Target, human ISG15: GWDLTVKMLAGNEFQVSLSSSMSVSELKAQITQKIGVHAFQQRLAVHPSGVALQDRVPLASQGLGPGSTVLLVVDKCDEPLSILVRNNKGRSSTYEVRLTQTVAHLKQQVSGLEGVQDDLFWLTFEGKPLEDQLPLGEYGLKPLSTVFMNLRLRGG

Starting minibinder: SKEDEEFARAVVRLIAAFFPSEELEDPVRENIEHRERVRKTEQGRLVNRLLKKYIEEEKRRKAQ

Here is the predicted structure of the unmutated complex.
Amino acid sequence: GWDLTVKMLAGNEFQVSLSSSMSVSELKAQITQKIGVHAFQQRLAVHPSGVALQDRVPLASQGLGPGSTVLLVVDKCDEPLSILVRNNKGRSSTYEVRLTQTVAHLKQQVSGLEGVQDDLFWLTFEGKPLEDQLPLGEYGLKPLSTVFMNLRLRGG
Amino acid sequence: SKEDEEFARAVVRLIAAFFPSEELEDPVRENIEHRERVRKTEQGRLVNRLLKKYIEEEKRRKAQ
């Protein structure tokens, strides 16, 4: 496994341990565990060059190894953005959201506008079901992204 | 120090990679929870000075 030092904008440091894939994804997950910021809020670079890490490139291929230092800047990602939700009849409505809010919160907004209880539908984006407990930022939503509303089947 | 300056330049490079120069006048302001801490540390003040310098240089370059 690797131990890496994470150095933040204010100068504070902490260590994380990688034991699995030695990937940017694993690094971000360990940072989430230490300081409670979501992966989509993390901006990482190699120290001292300042070159941003590429999410799909292994850490070793980006000049990192055991004992390396990475720089972290936290992006709050709390600015409002507009997205579209297409209901089961094909009509789209606009919703103001923040990437840090949960899918459950968006479902409450949709429930309020569409008049359908939030346990009677699920949302999808780019073919993937959105999980209630996860923040919207996990799914890569952008301004004016279209999310689809799907009604659950009734018993019998 | 030289190490503090190297760190600050690396941070500025990272921030510039993710934000248009027009949005960098007070990049710490968008991270309210961190703004007070960053401004009170020597490293944070150095980062802010270098960001202001970078923003001014970008404005001059774009005005040409």

The binder's first helix lies against target strands bearing R43, L44, A45, L71 and V73. Nearby target loops present hydrophobic L9 and charged D75, K76 and E79. All structures and outcomes here are computed predictions, not measurements. Each mutant is a variant of the template, the best binder so far, and is compared with it.

Problem: Binder I15 touches target V73, binder F18 rests on target R43 and A52, and binder I32 has no steady partner. Predict how I15L, F18H and I32E shift affinity.

Solution: Neither direction; predicted affinity is about unchanged, and the template stays. L15 only grazes V73, H18 keeps R43 alone, and E32 remains free. New packing elsewhere, including binder V11 on target L71, may offset the losses.

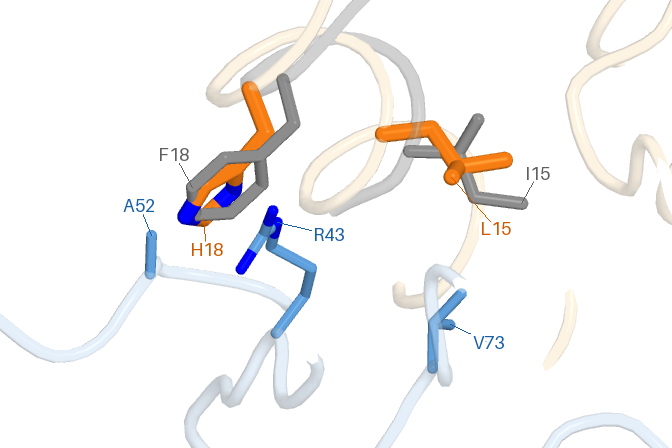
F18H and I15L, with old side chains gray, new ones orange, and target R43, A52 and V73 blue. Here and below, any dashes link polar atoms that lie close in one sampled model; the text follows the consensus of the predictions, so the two can differ.

Problem: Binder N31 leans on target K76, while binder K62 makes no lasting contact. Quick check on N31D with K62R: gain, loss, or wash?

Solution: A predicted wash, so neither is kept. D31 forms a salt bridge with K76, and R62 stays free. Exposed ion pairs often barely repay the cost of shedding water, which may apply here.

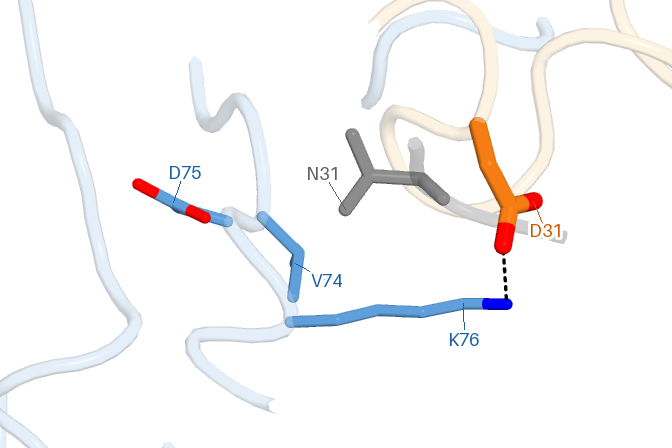
N31D beside target V74, D75 and K76.

Problem: Binder F18 covers target R43 and A52, and binder F19, in a loop, meets target D75. Should we worry about F18H with F19Y?

Solution: No, predicted binding is far better, and this becomes the template. H18 retains R43, while Y19 hydrogen-bonds to both R43 and D75. A hydroxyl plausibly suits these charged neighbours better than a bare ring, though neither substitution is tested alone.

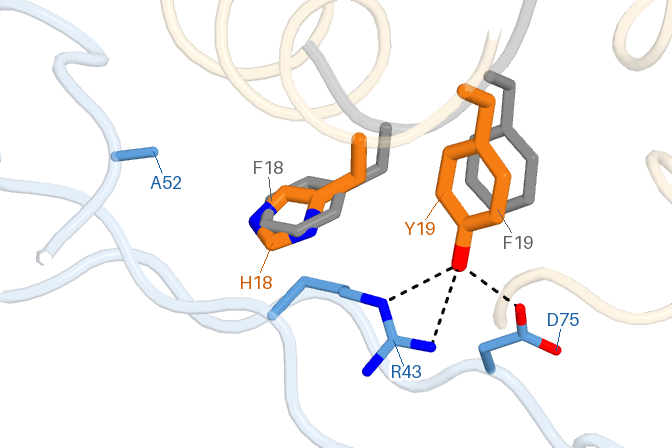
F18H and F19Y with target R43, A52 and D75.

Problem: Binder H18 touches target R43, binder H34 hydrogen-bonds to target K76, and binder Q43 skims the target around K7 and L9. Which way do H18Y, H34F and Q43R move affinity?

Solution: Slightly upward in the prediction; all three carry forward. Y18 stays on target R43, and F34 trades K76 for L9. That hydrophobic pairing may outweigh placing the binder's new R43 near the likewise positive target K7.

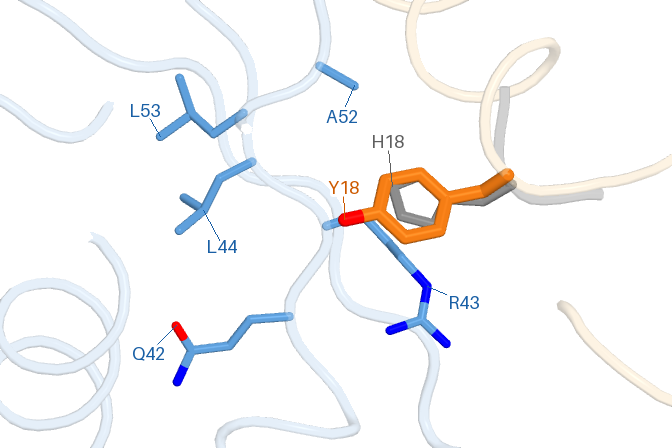
H18Y among target Q42, R43, L44, A52 and L53.

Problem: Binder Y18 rests on target R43, and binder D26 has no steady partner. Y18H with D26R: gain, loss, or wash?

Solution: A predicted loss; the template stands. H18 still touches R43, and R26 forms a salt bridge with target E79. Binder E30 comes near target D78, a possible repulsion, but the contacts offer no clear explanation.

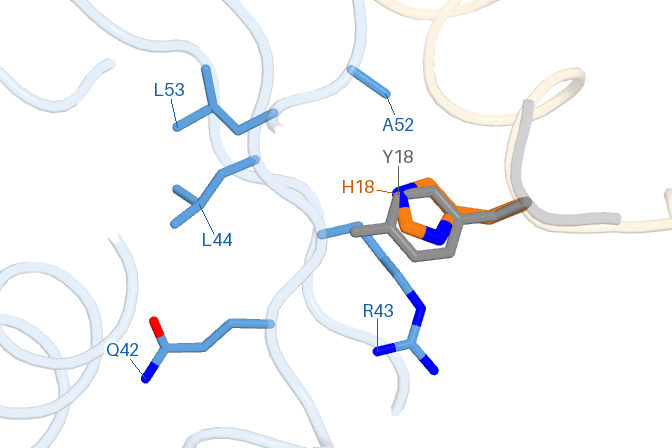
Y18H among target Q42, R43, L44, A52 and L53.

Problem: Binder F7 touches target K7, L9 and L71; binder L14 nestles among target R43, L44, A45, A52, L71 and V73; binder V28 grazes target E79. Could F7Y, L14V and V28D harm binding?

Solution: Yes, binding is predicted to worsen, and none is kept. Y7 loses L71 but hydrogen-bonds to the backbone of target M8 and L9, while D28 still grazes E79. V14 reaches only A45, so an underfilled hydrophobic patch is a likely contributor.

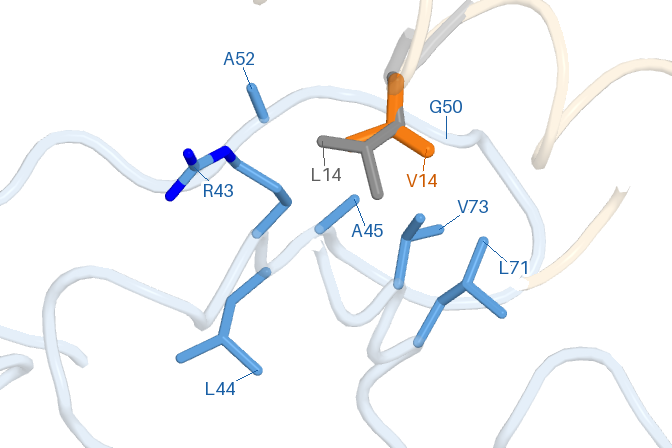
L14V facing target R43, L44, A45, A52, L71 and V73.

Problem: Binder Y18 touches target R43, binder D26 is unpartnered, and binder N31 brushes target D75 and E79. Predict the affinity shift for Y18H, D26R and N31D.

Solution: Upward; predicted affinity rises, giving a new template. The pose shifts: H18 keeps R43, R26 bridges to D75 and E79, and binder D31 and V28 settle against target L9. Only N31D separates this from the weaker-ranked Y18H and D26R mutant, so it helps in this background. Since it brings no gain alongside K62R, its benefit probably depends on the altered pose.

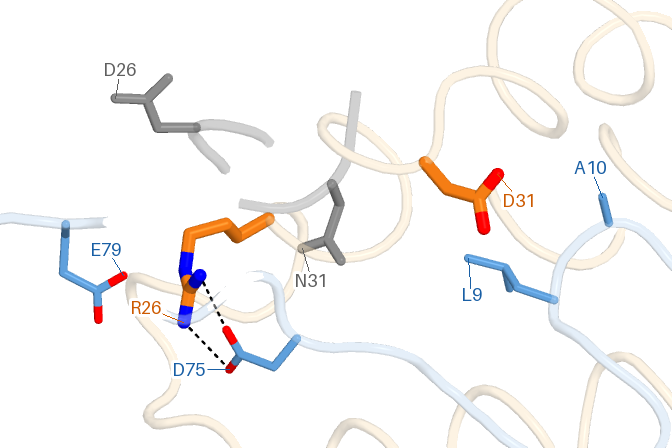
N31D and D26R with target L9, A10, D75 and E79, the old binder overlaid on the new pose.

Problem: Binder H18 lies against target R43, and binder E33 just reaches target A10. Is H18D with E33N a gain, loss, or wash?

Solution: A large predicted loss, so both are dropped. No reliable bound arrangement emerges. Removing the ring beside R43 may contribute, but there are no trustworthy contacts to assign blame.

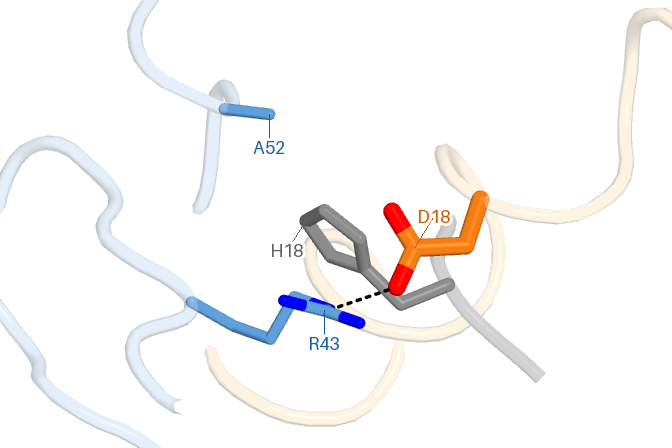
H18D beside target R43 and A52.

Problem: Binder L14 fills the patch around target A45, L71 and V73, and binder H18 touches target R43. Should L14M with H18D worry us?

Solution: No, predicted binding is about the same, and the template stays. M14 keeps most of leucine's contacts, and its backbone hydrogen-bonds to that of target G50. D18 hardly reaches R43, which binder Y19 now engages. Flexible, hydrophobic methionine appears to stand in for leucine, and aspartate at 18 seems tolerable in this company.

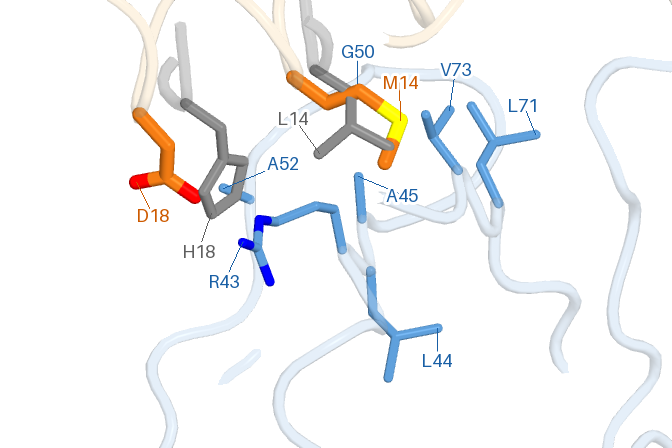
L14M and H18D with target R43, A45, G50, L71 and V73.

Problem: Binder Y19 hydrogen-bonds to and rests on target D75, while binder R43 sits near target K7. In which direction do Y19K and R43H shift affinity?

Solution: Sharply downward in the prediction; neither is kept. The binder cannot be placed with confidence. Although lysine could pair with D75, it lacks tyrosine's rigid ring and hydroxyl, which may matter more. R43H could also contribute.

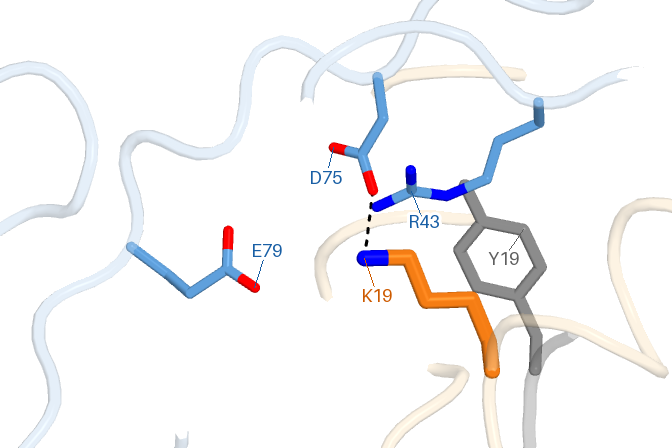
Y19K near target R43, D75 and E79.

Problem: Binder L14 occupies the target's hydrophobic patch, binder H18 meets target R43, and binder V28 touches target L9. Quick check on L14D, H18E and V28L: gain, loss, or wash?

Solution: A heavy predicted loss, leaving the template in place. The modelled pose is unreliable. The cost of burying a carboxylate at position 14 is a plausible cause, though the other substitutions may share responsibility.

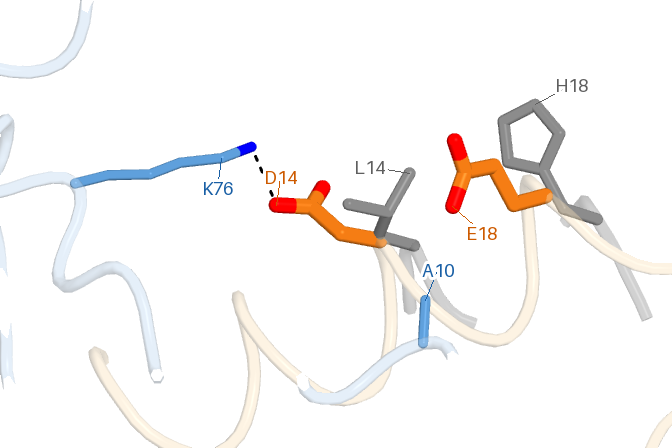
L14D and H18E with target A10 and K76, the old binder overlaid on the new pose.

Problem: Binder L14 sits against the target's strands, and binder R37 grazes target A10. Might L14E with R37Y damage binding?

Solution: Yes, predicted binding is far worse, and both are discarded. Again no dependable complex forms in the model. Glutamate is close to methionine in length, suggesting that charge is the trouble at 14, although R37Y is not ruled out.

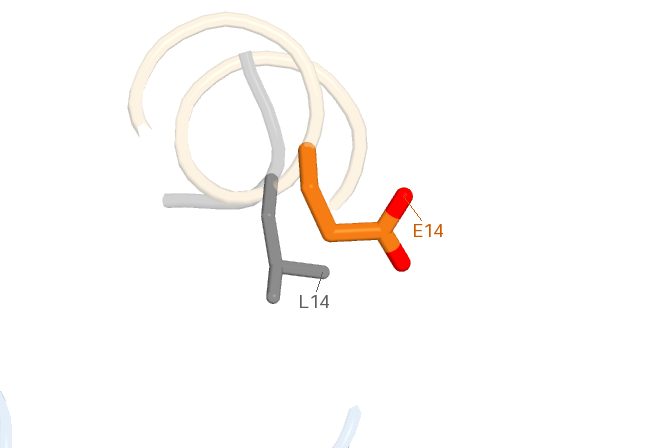
L14E, with the old binder overlaid on the new pose.

Problem: Binder F34 touches target L9, and binder L46 has no steady partner. Predict how F34H with L46R shifts affinity.

Solution: Slightly upward, by prediction, and this becomes the template. Neither new side chain holds a target contact. Elsewhere, binder Y19 regains its hydrogen bond to target R43, and binder E30 leaves target D75 for a salt bridge with target K76. The benefit is probably indirect.

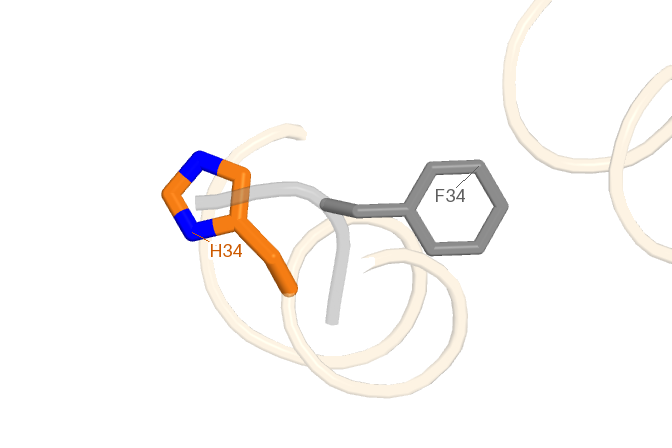
F34H, with the old binder overlaid on the new pose.

Problem: Binder A10 lightly brushes target P48, S49, G50 and L71, and binder D31 rests on target L9. A10T with D31M: gain, loss, or wash?

Solution: A large predicted loss; the template stands. T10 hydrogen-bonds to the P48 backbone and presses on G50 and L71, while M31 keeps L9. However, binder R26 loses its bridge to target E79, and binder E30 approaches acidic target D75 and D78. Either substitution might nudge the binder out of register.

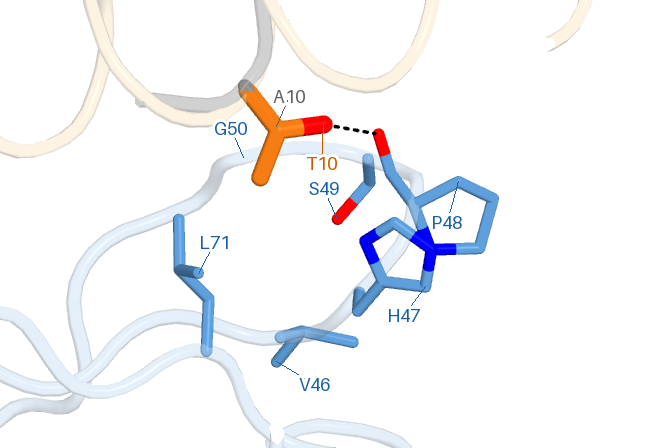
A10T beside target P48, S49, G50 and L71.

Problem: Binder V11 touches target L9 and L71, and binder H18 lies on target R43. Is V11Y with H18D cause for concern?

Solution: Yes, binding is predicted to be far worse, and neither is kept. Y11 adds target M8 and V73 and hydrogen-bonds to the target backbone, while D18 forms a salt bridge with R43. Yet binder E6, F7 and L14 lose target P48, K7 and L71, respectively. Since H18D is tolerated beside L14M, tyrosine's bulk may be displacing its neighbours.

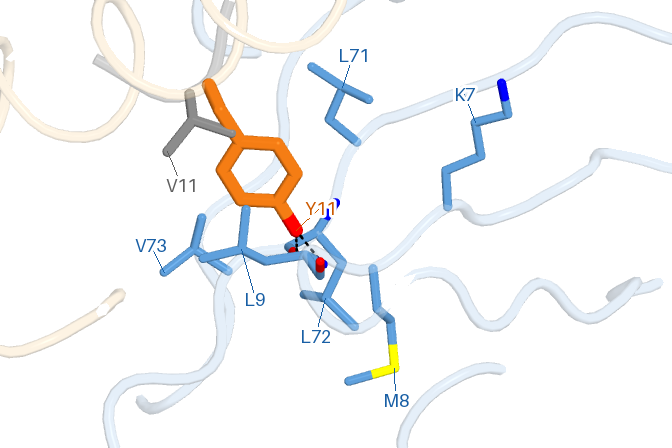
V11Y among target K7, M8, L9, L71, L72 and V73.

The best design carries F18H, F19Y, D26R, N31D, Q43R and L46R, and is predicted to bind far better than the start, with a confidently modelled interface.

Its sequence: SKEDEEFARAVVRLIAAHYPSEELERPVREDIEHRERVRKTERGRRVNRLLKKYIEEEKRRKAQ

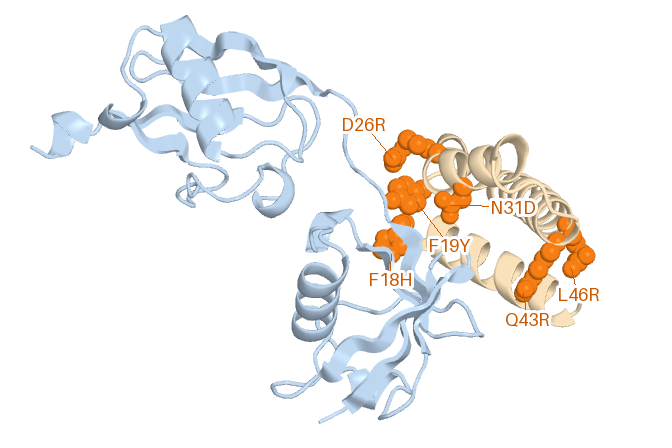
The final complex, with the target pale blue, the binder pale orange, and side chains differing from the start as orange spheres.

The predictions favor a hydrophobic first helix, with binder F7 and V11 against target L9, and leucine or methionine at 14 filling the patch around target A45, L71 and V73. Binder E6 and R13 hold the target loop from P48 to G50, while binder V28 and D31 flank target L9.

At the charged rim, they favor a ring at binder 18 against target R43, tyrosine at 19 bonding to target R43 and D75, and, in the shifted pose, binder R26 and E30 paired with opposite charges.

They disfavor mutants with valine or an acid at binder 14, lysine at 19, or extra bulk at 10 or 11, although each comes with other substitutions. Added hydrogen bonds and salt bridges do not by themselves ensure better predicted binding.